# Editing a nanobody against the molybdenum cofactor biosynthesis protein MoaE

This site on MoaE from a Candidatus Bathyarchaeota archaeon poses a mixed chemical problem. Tryptophans, prolines and a leucine lie among glutamates, histidines and a lysine, spread over helices, strands and loops. A binder has to cover the nonpolar surface while leaving the polar groups with either water or a suitable partner.

Target sequence: MEMPKACEEEKMLKAKVSYNLDNLGSLISELKKQTEEVGAIAIFVGAARGKRGDEKVLRLEYEAHEPLAIESIEKIIDDARAKHGIIDAIVQHRIGSVKVGEDIMYVLVASKHRAEAFQALPEIVERVKHEVPIWKKEVTEKRSYWVENV

Starting nanobody (VHH) sequence: EVQLVESGGGLVKPGGSLRLSCAASGFTFSTYIMAWFRQAPGKEREFVSAIFWRDYGYYADSVKGRFTISRDNAKNSLYLQMNSLRAEDTAVYYCAAQRNVKGPPSNPSFYDYWGQGTLVTVSS

Computed backbone of the complex, before any changes:
């Protein structure tokens, strides 16, 4: 039994800013469900690193302006679809406390051919880092401080 | 050269109102987070309000419901409408601009450009 996609009863989360990320395998499957034309999916995984120079990072803490962050991500995705002709993209980012080694964010780009995905993926990642109101605090063994988005 | 020039400060009685303006030049105003900070004599500069490029306002708890931040991108201008003023609001008010989303809007260390300030005095 197949549910109509136009009803949106099974909401696809293209833009998610939340305590957790959805399962990466499930997000891959969701992108492929939309059409039989997906020939490539490019994926960026941001993960929490355990060192800053010689200091041990204990955890990361993320804050966001959640409504504006979601709107900004949706615009970035829409712009990438128009500019690069990709089929779709998913961007998910965590907020709250993130332990070293945990995943922080996923960016998935689905396209007919790999070239469009490879062009769009780094652009989406860079725009999320610069345009989306999500902020990182690093907590090390010696101090904590807000990290400038670069 | 980037400039932020505040105006509209002055003397007002408790319960009164003032409207501050900040004229901006030298950068692409519409893409910046704009903010007001204030500093009373002998105290540290504190966050008052910020506004994002989509006109979302963000406020310190001490001013919520009394102050309204707004922007006019066509005029490269930032505003702060201050109502129900109290003696504790007496301070020099500064306009500030943060390029892109460098850090939390309440943290002054992430702001690239600062005005010279306009004095607001709330006194009987």
């Amino acid at each position: 039994m197949e549910m109509p996609k136009a009803c949106e009863e099974e909401k696809m989360l293209k833009a998610k800013v939340s305590y957790n990320l959805d399962n990466l395998g499930s997000l891959i499957s969701e992108l492929k469900k939309q059409t039989e034309e997906v020939g490539a999916i490019a994926i960026f995984v941001g993960a929490a690193r355990g060192k800053r120079g010689d200091e041990k990072v204990l955890r990361l803490e993320y804050e966001a302006h959640e409504p504006l962050a979601i709107e900004s991500i949706e615009k970035i995705i829409d712009d990438a679809r128009a500019k690069h002709g990709i089929i779709d993209a998913i961007v998910q980012h965590r907020i709250g406390s993130v332990k070293v080694g945990e995943d922080i964010m996923y960016v998935l780009v689905a396209s007919k051919h790999r070239a469009e995905a490879f062009q769009a993926l780094p652009e989406i990642v860079e725009r999320v880092k610069h345009e989306v109101p999500i902020w990182k605090k690093e907590v090390t063994e010696k101090r904590s401080y807000w990290v400038e988005n670069v | 050269e980037v400039q932020l020039v505040e105006s509209g400060g002055g003397l007002v009685k408790p319960g009164g109102s003032l409207r501050l303006s900040c004229a901006a030049s030298g950068f692409t105003f519409s893409t910046y987070i704009m903010a007001w900070f204030r500093q009373a004599p002998g105290k540290e500069r504190e966050f008052v309000s910020a506004i994002f490029w989509r006109d979302y306002g963000y406020y310190a708890d001490s001013v919520k419901g009394r102050f309204t931040i707004s922007r006019d991108n066509a005029k490269n201008s930032l505003y702060l409408q201050m109502n129900s003023l109290r003696a504790e609001d007496t301070a020099v008010y500064y306009c500030a601009a943060q390029r892109n989303v460098k850090g939390p809007p309440s943290n002054p260390s992430f702001y690239d450009y600062w005005g010279q300030g306009t004095l607001v005095t709330v006194s009987s």

All structures and effects here are computational predictions, and none is confirmed by experiment. Each step edits the best design so far, called the parent, and is compared with it. Numbering is sequential along each chain and follows no antibody scheme.

## Step 1: Tyr58Ser, Gly103Leu and Asn107Ile

With Tyr58Ser in CDR2 and Gly103Leu and Asn107Ile in CDR3, predicted affinity increases. Leu103 keeps the glycine's backbone hydrogen bond to target Trp135 and adds packing against target Glu148. Ser58 grazes target His65, while Ile107, like the asparagine, only brushes target Trp146.

Nearby, binder Gly57 gains a backbone hydrogen bond to target His65, and binder Val101 trades its backbone bond with target His130 for one to Trp135, giving up some packing. No single edit can take the credit, and all three carry forward.

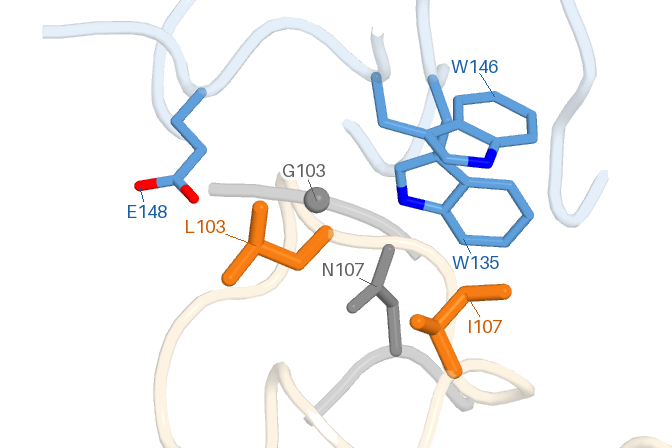
Gly103Leu and Asn107Ile, with old side chains in gray, new ones in orange, and target Trp135, Trp146 and Glu148 in blue. Here and below, any dashes link polar atoms that lie close in one sampled model; the text counts only contacts that most of the models share.

## Step 2: Ile107Leu

Ile107Leu makes the modelled interaction much weaker. Leucine rests more fully on target Trp146, but binder Tyr56 loses its hold on target Glu71, and binder Gly57 its bond to His65. The altered branching may shift the whole nanobody at the expense of CDR2. Ile107 stays.

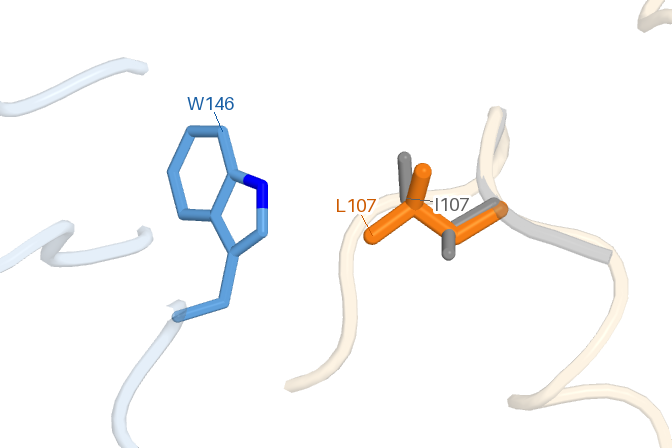
Ile107Leu beside target Trp146.

## Step 3: Gly57Thr

The predicted effect of Gly57Thr is positive, and the edit joins the parent. Both residues form a backbone hydrogen bond to target His65, so the contacts do not explain the gain. Threonine is less flexible than glycine and may steady this part of CDR2.

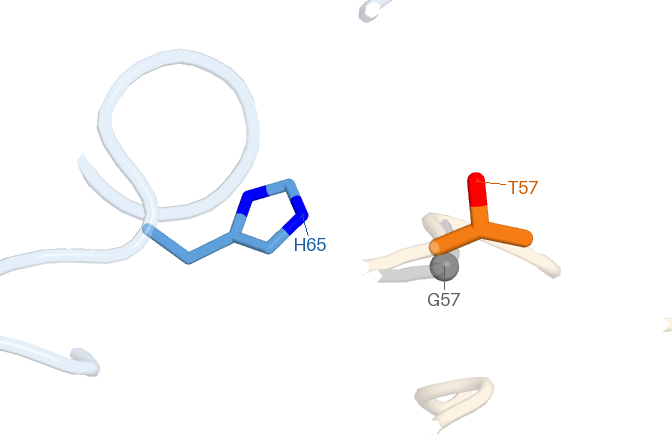
Gly57Thr beside target His65.

## Step 4: Tyr56Leu, Lys102Thr and Pro105Leu

Combining Tyr56Leu, Lys102Thr and Pro105Leu sharply decreases predicted affinity, and the variant cannot be placed reliably on the target. In the parent, Tyr56 lies against target His65, Pro67, Leu68 and Glu71, hydrogen bonding to the last. Binder Lys102 bonds to the target backbone at Val132 and Ile134, and binder Pro105 rests on Trp135. Disturbing any of these could be responsible, and the parent stands.

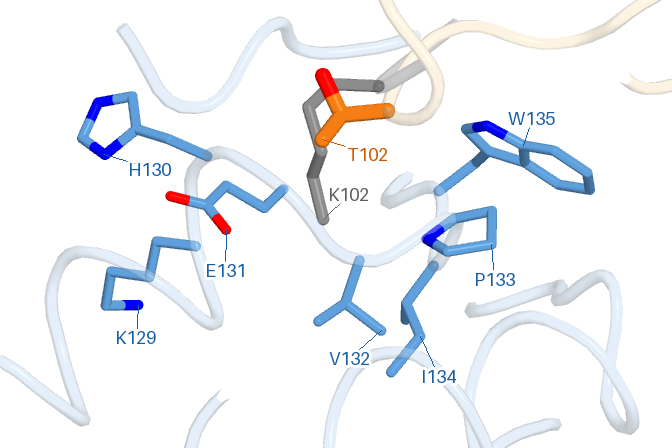
Lys102Thr with the target stretch from Lys129 to Trp135.

## Step 5: Phe52Tyr

Phe52Tyr leaves predicted affinity essentially unchanged and is not adopted. This CDR2 ring still covers target His65 and Leu68 but no longer meets Trp135. The added hydroxyl appears tolerated, though it finds no hydrogen bond partner on the target.

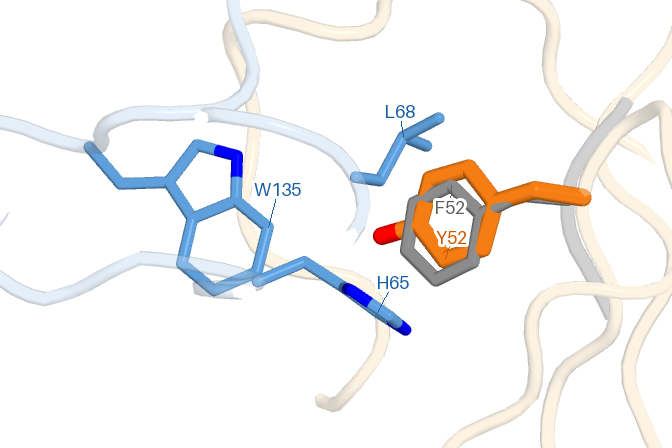
Phe52Tyr among target His65, Leu68 and Trp135.

## Step 6: Tyr56Asn

Tyr56Asn is expected to hurt, so tyrosine remains. Asparagine keeps contact with target His65 and Leu68 but seems too short to reach Pro67 or Glu71. Binder Trp53 also leaves target Leu68, and binder Arg54 loses its salt bridge to Glu71, suggesting that the tyrosine supports its CDR2 neighbours.

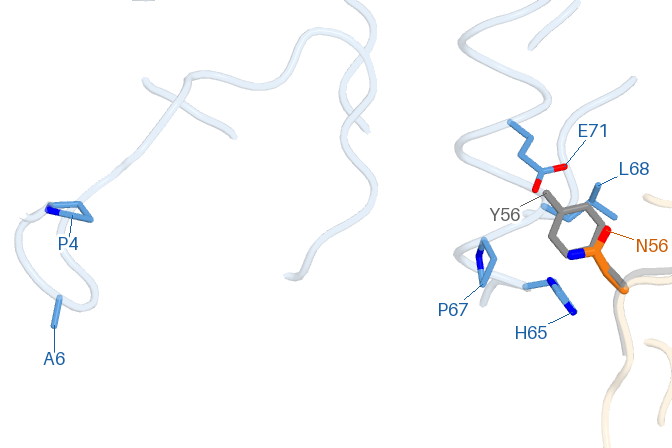
Tyr56Asn with target His65, Pro67, Leu68 and Glu71.

## Step 7: Trp53Arg, Ser58Asp and Lys102Glu

Together, Trp53Arg, Ser58Asp and Lys102Glu have a roughly neutral predicted effect. Arg53 preserves packing on target Leu68 and adds hydrogen bonds to Ser72 and the Glu131 backbone, while binder Asp58 remains peripheral. Glu102 exchanges the lysine's hydrogen bonds for others to target His130 and Asn149, but brings its negative charge near Glu148. Gains and losses may cancel, and the parent is kept.

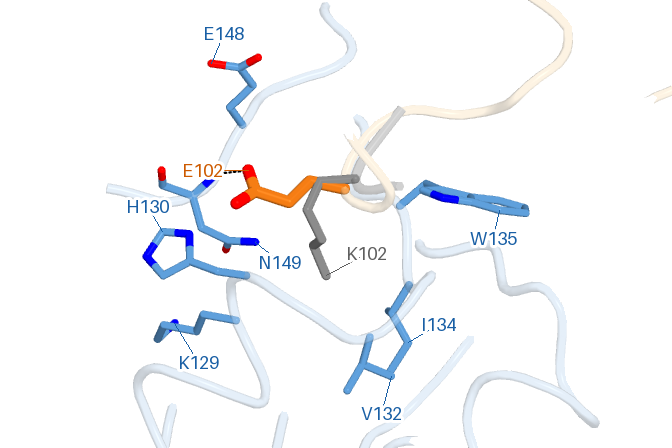
Lys102Glu with target His130, Val132, Ile134, Glu148 and Asn149.

## Step 8: Tyr56Leu

On its own, Tyr56Leu has a strongly negative predicted effect and is dropped. No dependable binding pose emerges. Leucine is hydrophobic but lacks the flat ring and the hydroxyl that plausibly suit the surface from target His65 to Glu71. This edit could suffice to explain step 4, although that does not clear the other two.

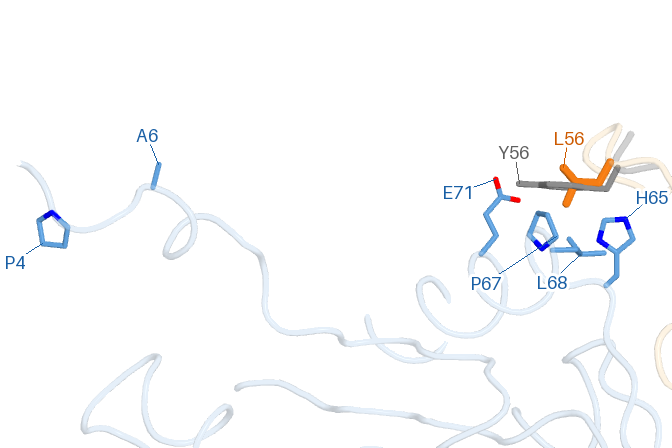
Tyr56Leu with target His65, Pro67, Leu68 and Glu71.

## Step 9: Ser58His

The modelled interaction gets weaker with Ser58His. Histidine, like serine, only skims target His65, and binder Ile107 even gains packing on target Trp146. These contacts offer no clear reason for the decline. Ser58 is retained.

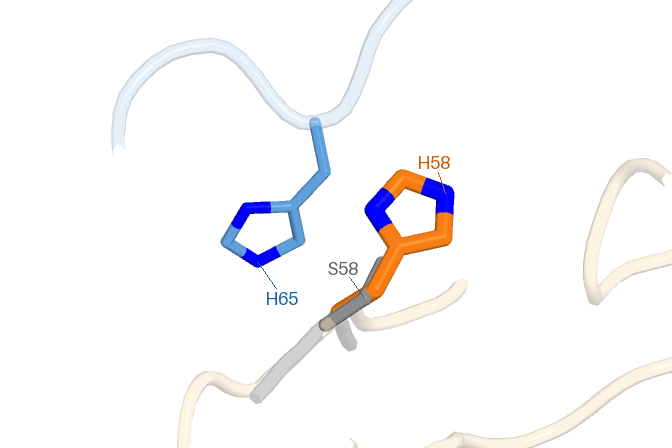
Ser58His beside target His65.

## Step 10: Val101Tyr

Val101Tyr decreases predicted affinity and is set aside. The backbone hydrogen bond to target Trp135 survives, but the valine's packing against Glu131 and Pro133 disappears. Binder Trp53 now touches target Pro133, and binder Lys102 bonds to the Lys129 backbone, without making up the difference. Tyrosine is probably too large for this CDR3 position.

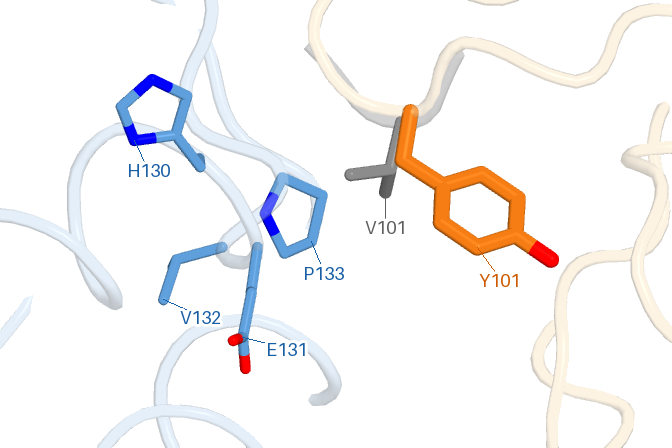
Val101Tyr with target His130, Glu131, Val132 and Pro133.

## Step 11: Pro104Glu

Pro104Glu is expected to hurt greatly, and it leaves the binding pose uncertain. The parent's CDR3 proline sits against target Trp135 and Trp146. Glutamate would bring a charge to that aromatic surface and loosen the loop, either of which could explain the loss. Proline stays.

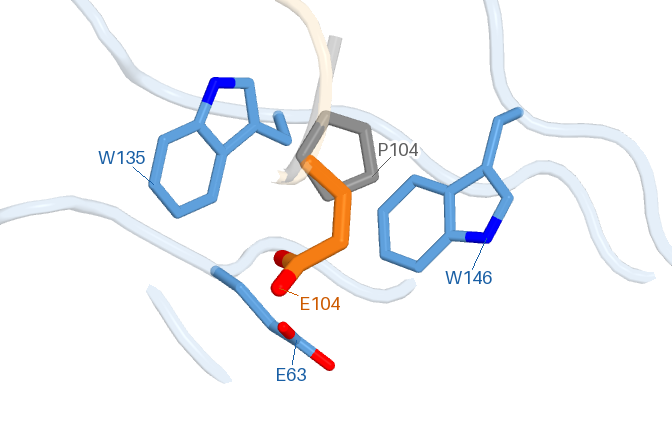
Pro104Glu laid onto the parent's pose, with target Glu63, Trp135 and Trp146.

## Step 12: Phe52Ser

Predicted affinity decreases steeply with Phe52Ser, and no trustworthy complex is modelled. Phenylalanine, which is retained, spans target His65, Leu68 and Trp135, a surface that small, polar serine presumably cannot cover. Since tyrosine is tolerated here, the ring appears to be what matters.

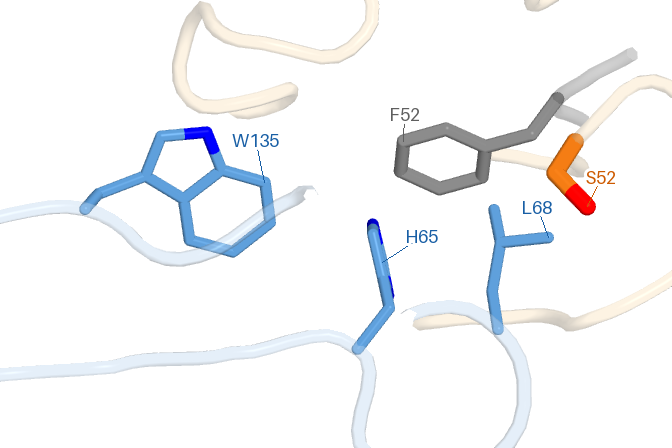
Phe52Ser among target His65, Leu68 and Trp135.

## Step 13: Tyr56Arg, Val101Pro and Leu103Arg

With Tyr56Arg, Val101Pro and Leu103Arg, the modelled interaction gets far weaker, and the set is discarded. The pose is too uncertain to show what replaces the parent's contacts around target Glu71, Pro133 and Glu148. Earlier steps make the loss of binder Tyr56 a likely cause, but this step cannot separate the edits.

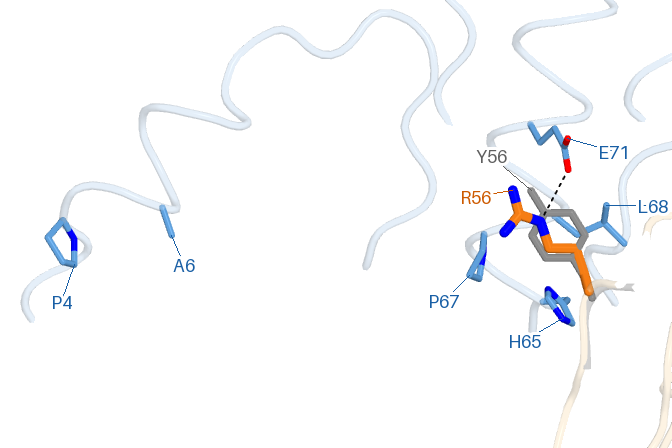
Tyr56Arg with target His65, Pro67, Leu68 and Glu71.

## Step 14: Tyr59Asp, Lys102Arg and Leu103Tyr

The joint predicted effect of Tyr59Asp, Lys102Arg and Leu103Tyr is negative. Binder position 59 makes no lasting target contact before or after. Arg102 forms a salt bridge with target Glu148, and Tyr103 hydrogen bonds to the same residue, but the lysine's bonds to the target backbone are gone. Polar contacts to Glu148 may be a poor exchange for them, though no edit is isolated. The parent is unchanged.

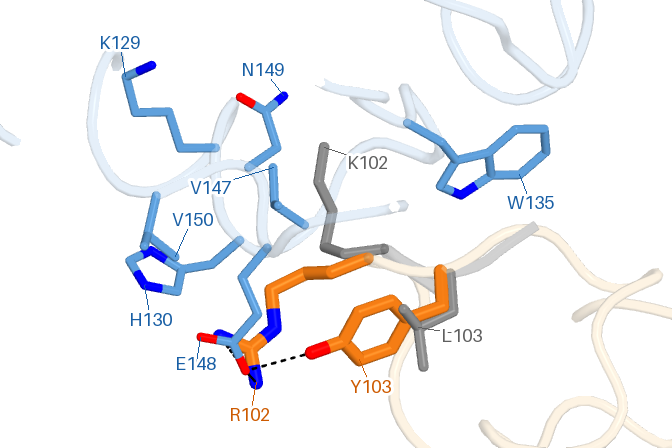
Lys102Arg and Leu103Tyr with target Lys129, His130, Trp135 and Glu148.

## Step 15: Val101Pro

Made alone, Val101Pro is expected to help, and it carries forward. Proline keeps the packing on target Glu131 and the backbone hydrogen bond to Trp135. It gives up target Pro133, which binder Trp53 takes over, and binder Phe110 gains contact with target Glu148. The compact ring may fix CDR3 in a favorable shape, a benefit not visible alongside the other edits of step 13.

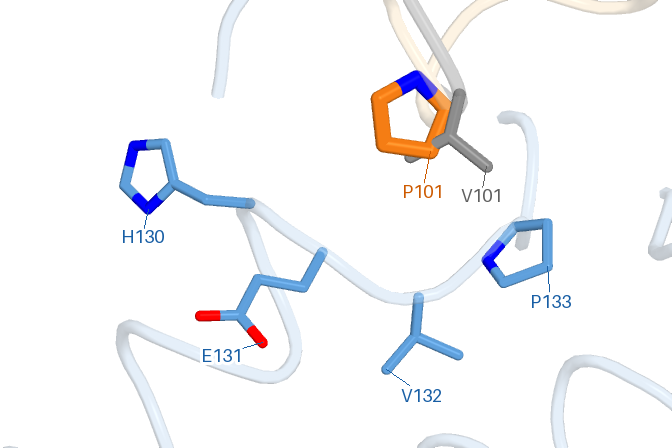
Val101Pro with target His130, Glu131, Val132 and Pro133.

## Step 16: Tyr56Val, Leu103Asn and Phe110Asn

Tyr56Val, Leu103Asn and Phe110Asn cause a large decrease in predicted affinity and are not kept. The variant has no reliable pose. Besides removing binder Tyr56, the edits replace hydrophobic CDR3 side chains that cover target Trp146 and Glu148. Both loops may suffer, but their shares are unknown.

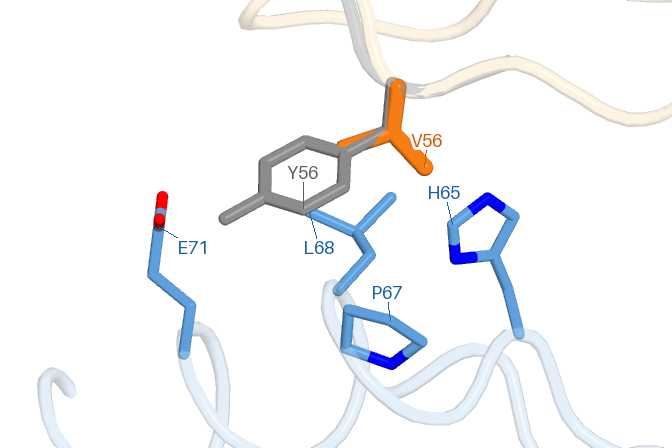
Tyr56Val laid onto the parent's pose, with target His65, Pro67, Leu68 and Glu71.

## Step 17: Arg54Asn

Arg54Asn weakens the modelled interaction, so arginine stays. A hydrogen bond replaces the salt bridge to target Glu71. Binder Phe52 also parts from target Trp135, and binder Trp53 from Leu68 and Pro133. Arginine's charge and reach probably help seat CDR2 against this helix.

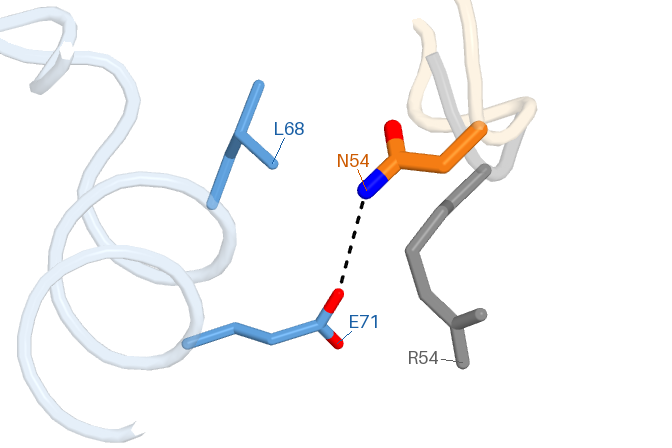
Arg54Asn beside target Leu68 and Glu71.

## The retained edits

The best design is that of step 15, carrying Gly57Thr, Tyr58Ser, Val101Pro, Gly103Leu and Asn107Ile. Its predicted affinity is far higher than that of the starting nanobody, and its interface is modelled with confidence.

Final sequence: EVQLVESGGGLVKPGGSLRLSCAASGFTFSTYIMAWFRQAPGKEREFVSAIFWRDYTSYADSVKGRFTISRDNAKNSLYLQMNSLRAEDTAVYYCAAQRNPKLPPSIPSFYDYWGQGTLVTVSS

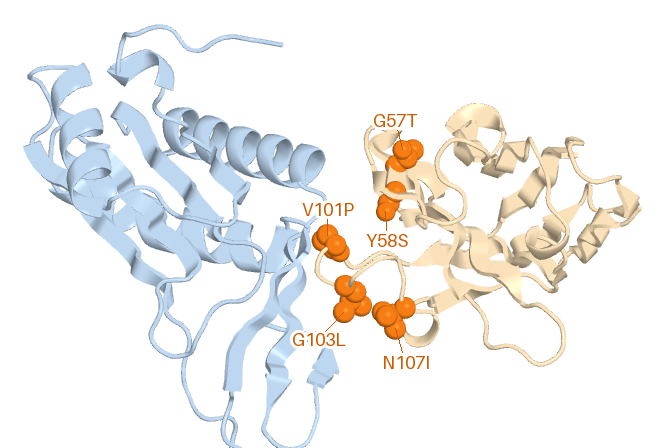
The final complex, with the target in pale blue, the binder in pale orange and side chains that differ from the start as orange spheres.

## What this target wants from a binder

In CDR2, the predictions favor aromatic rings over target His65 and Leu68, together with polar partners for Glu71. For the binder, that means phenylalanine or tyrosine at 52, arginine at 54 and tyrosine at 56, with threonine preferred to glycine at 57.

In CDR3, they favor a compact residue at 101, with proline the best tried, and proline at 104 against target Trp135 and Trp146. Binder Leu103, Pro105, Ile107 and Phe110 extend the nonpolar cover, and Lys102 bonds to the target backbone, although of these only position 107 is tested alone.

The predictions argue against removing the rings at binder positions 52 and 56 or the charge at 54. They also disfavor histidine at 58, a bulky ring at 101, an acid at 104 and even leucine in place of isoleucine at 107. An added local contact is not enough to raise predicted affinity, so each edit is best judged by its effect on both loops.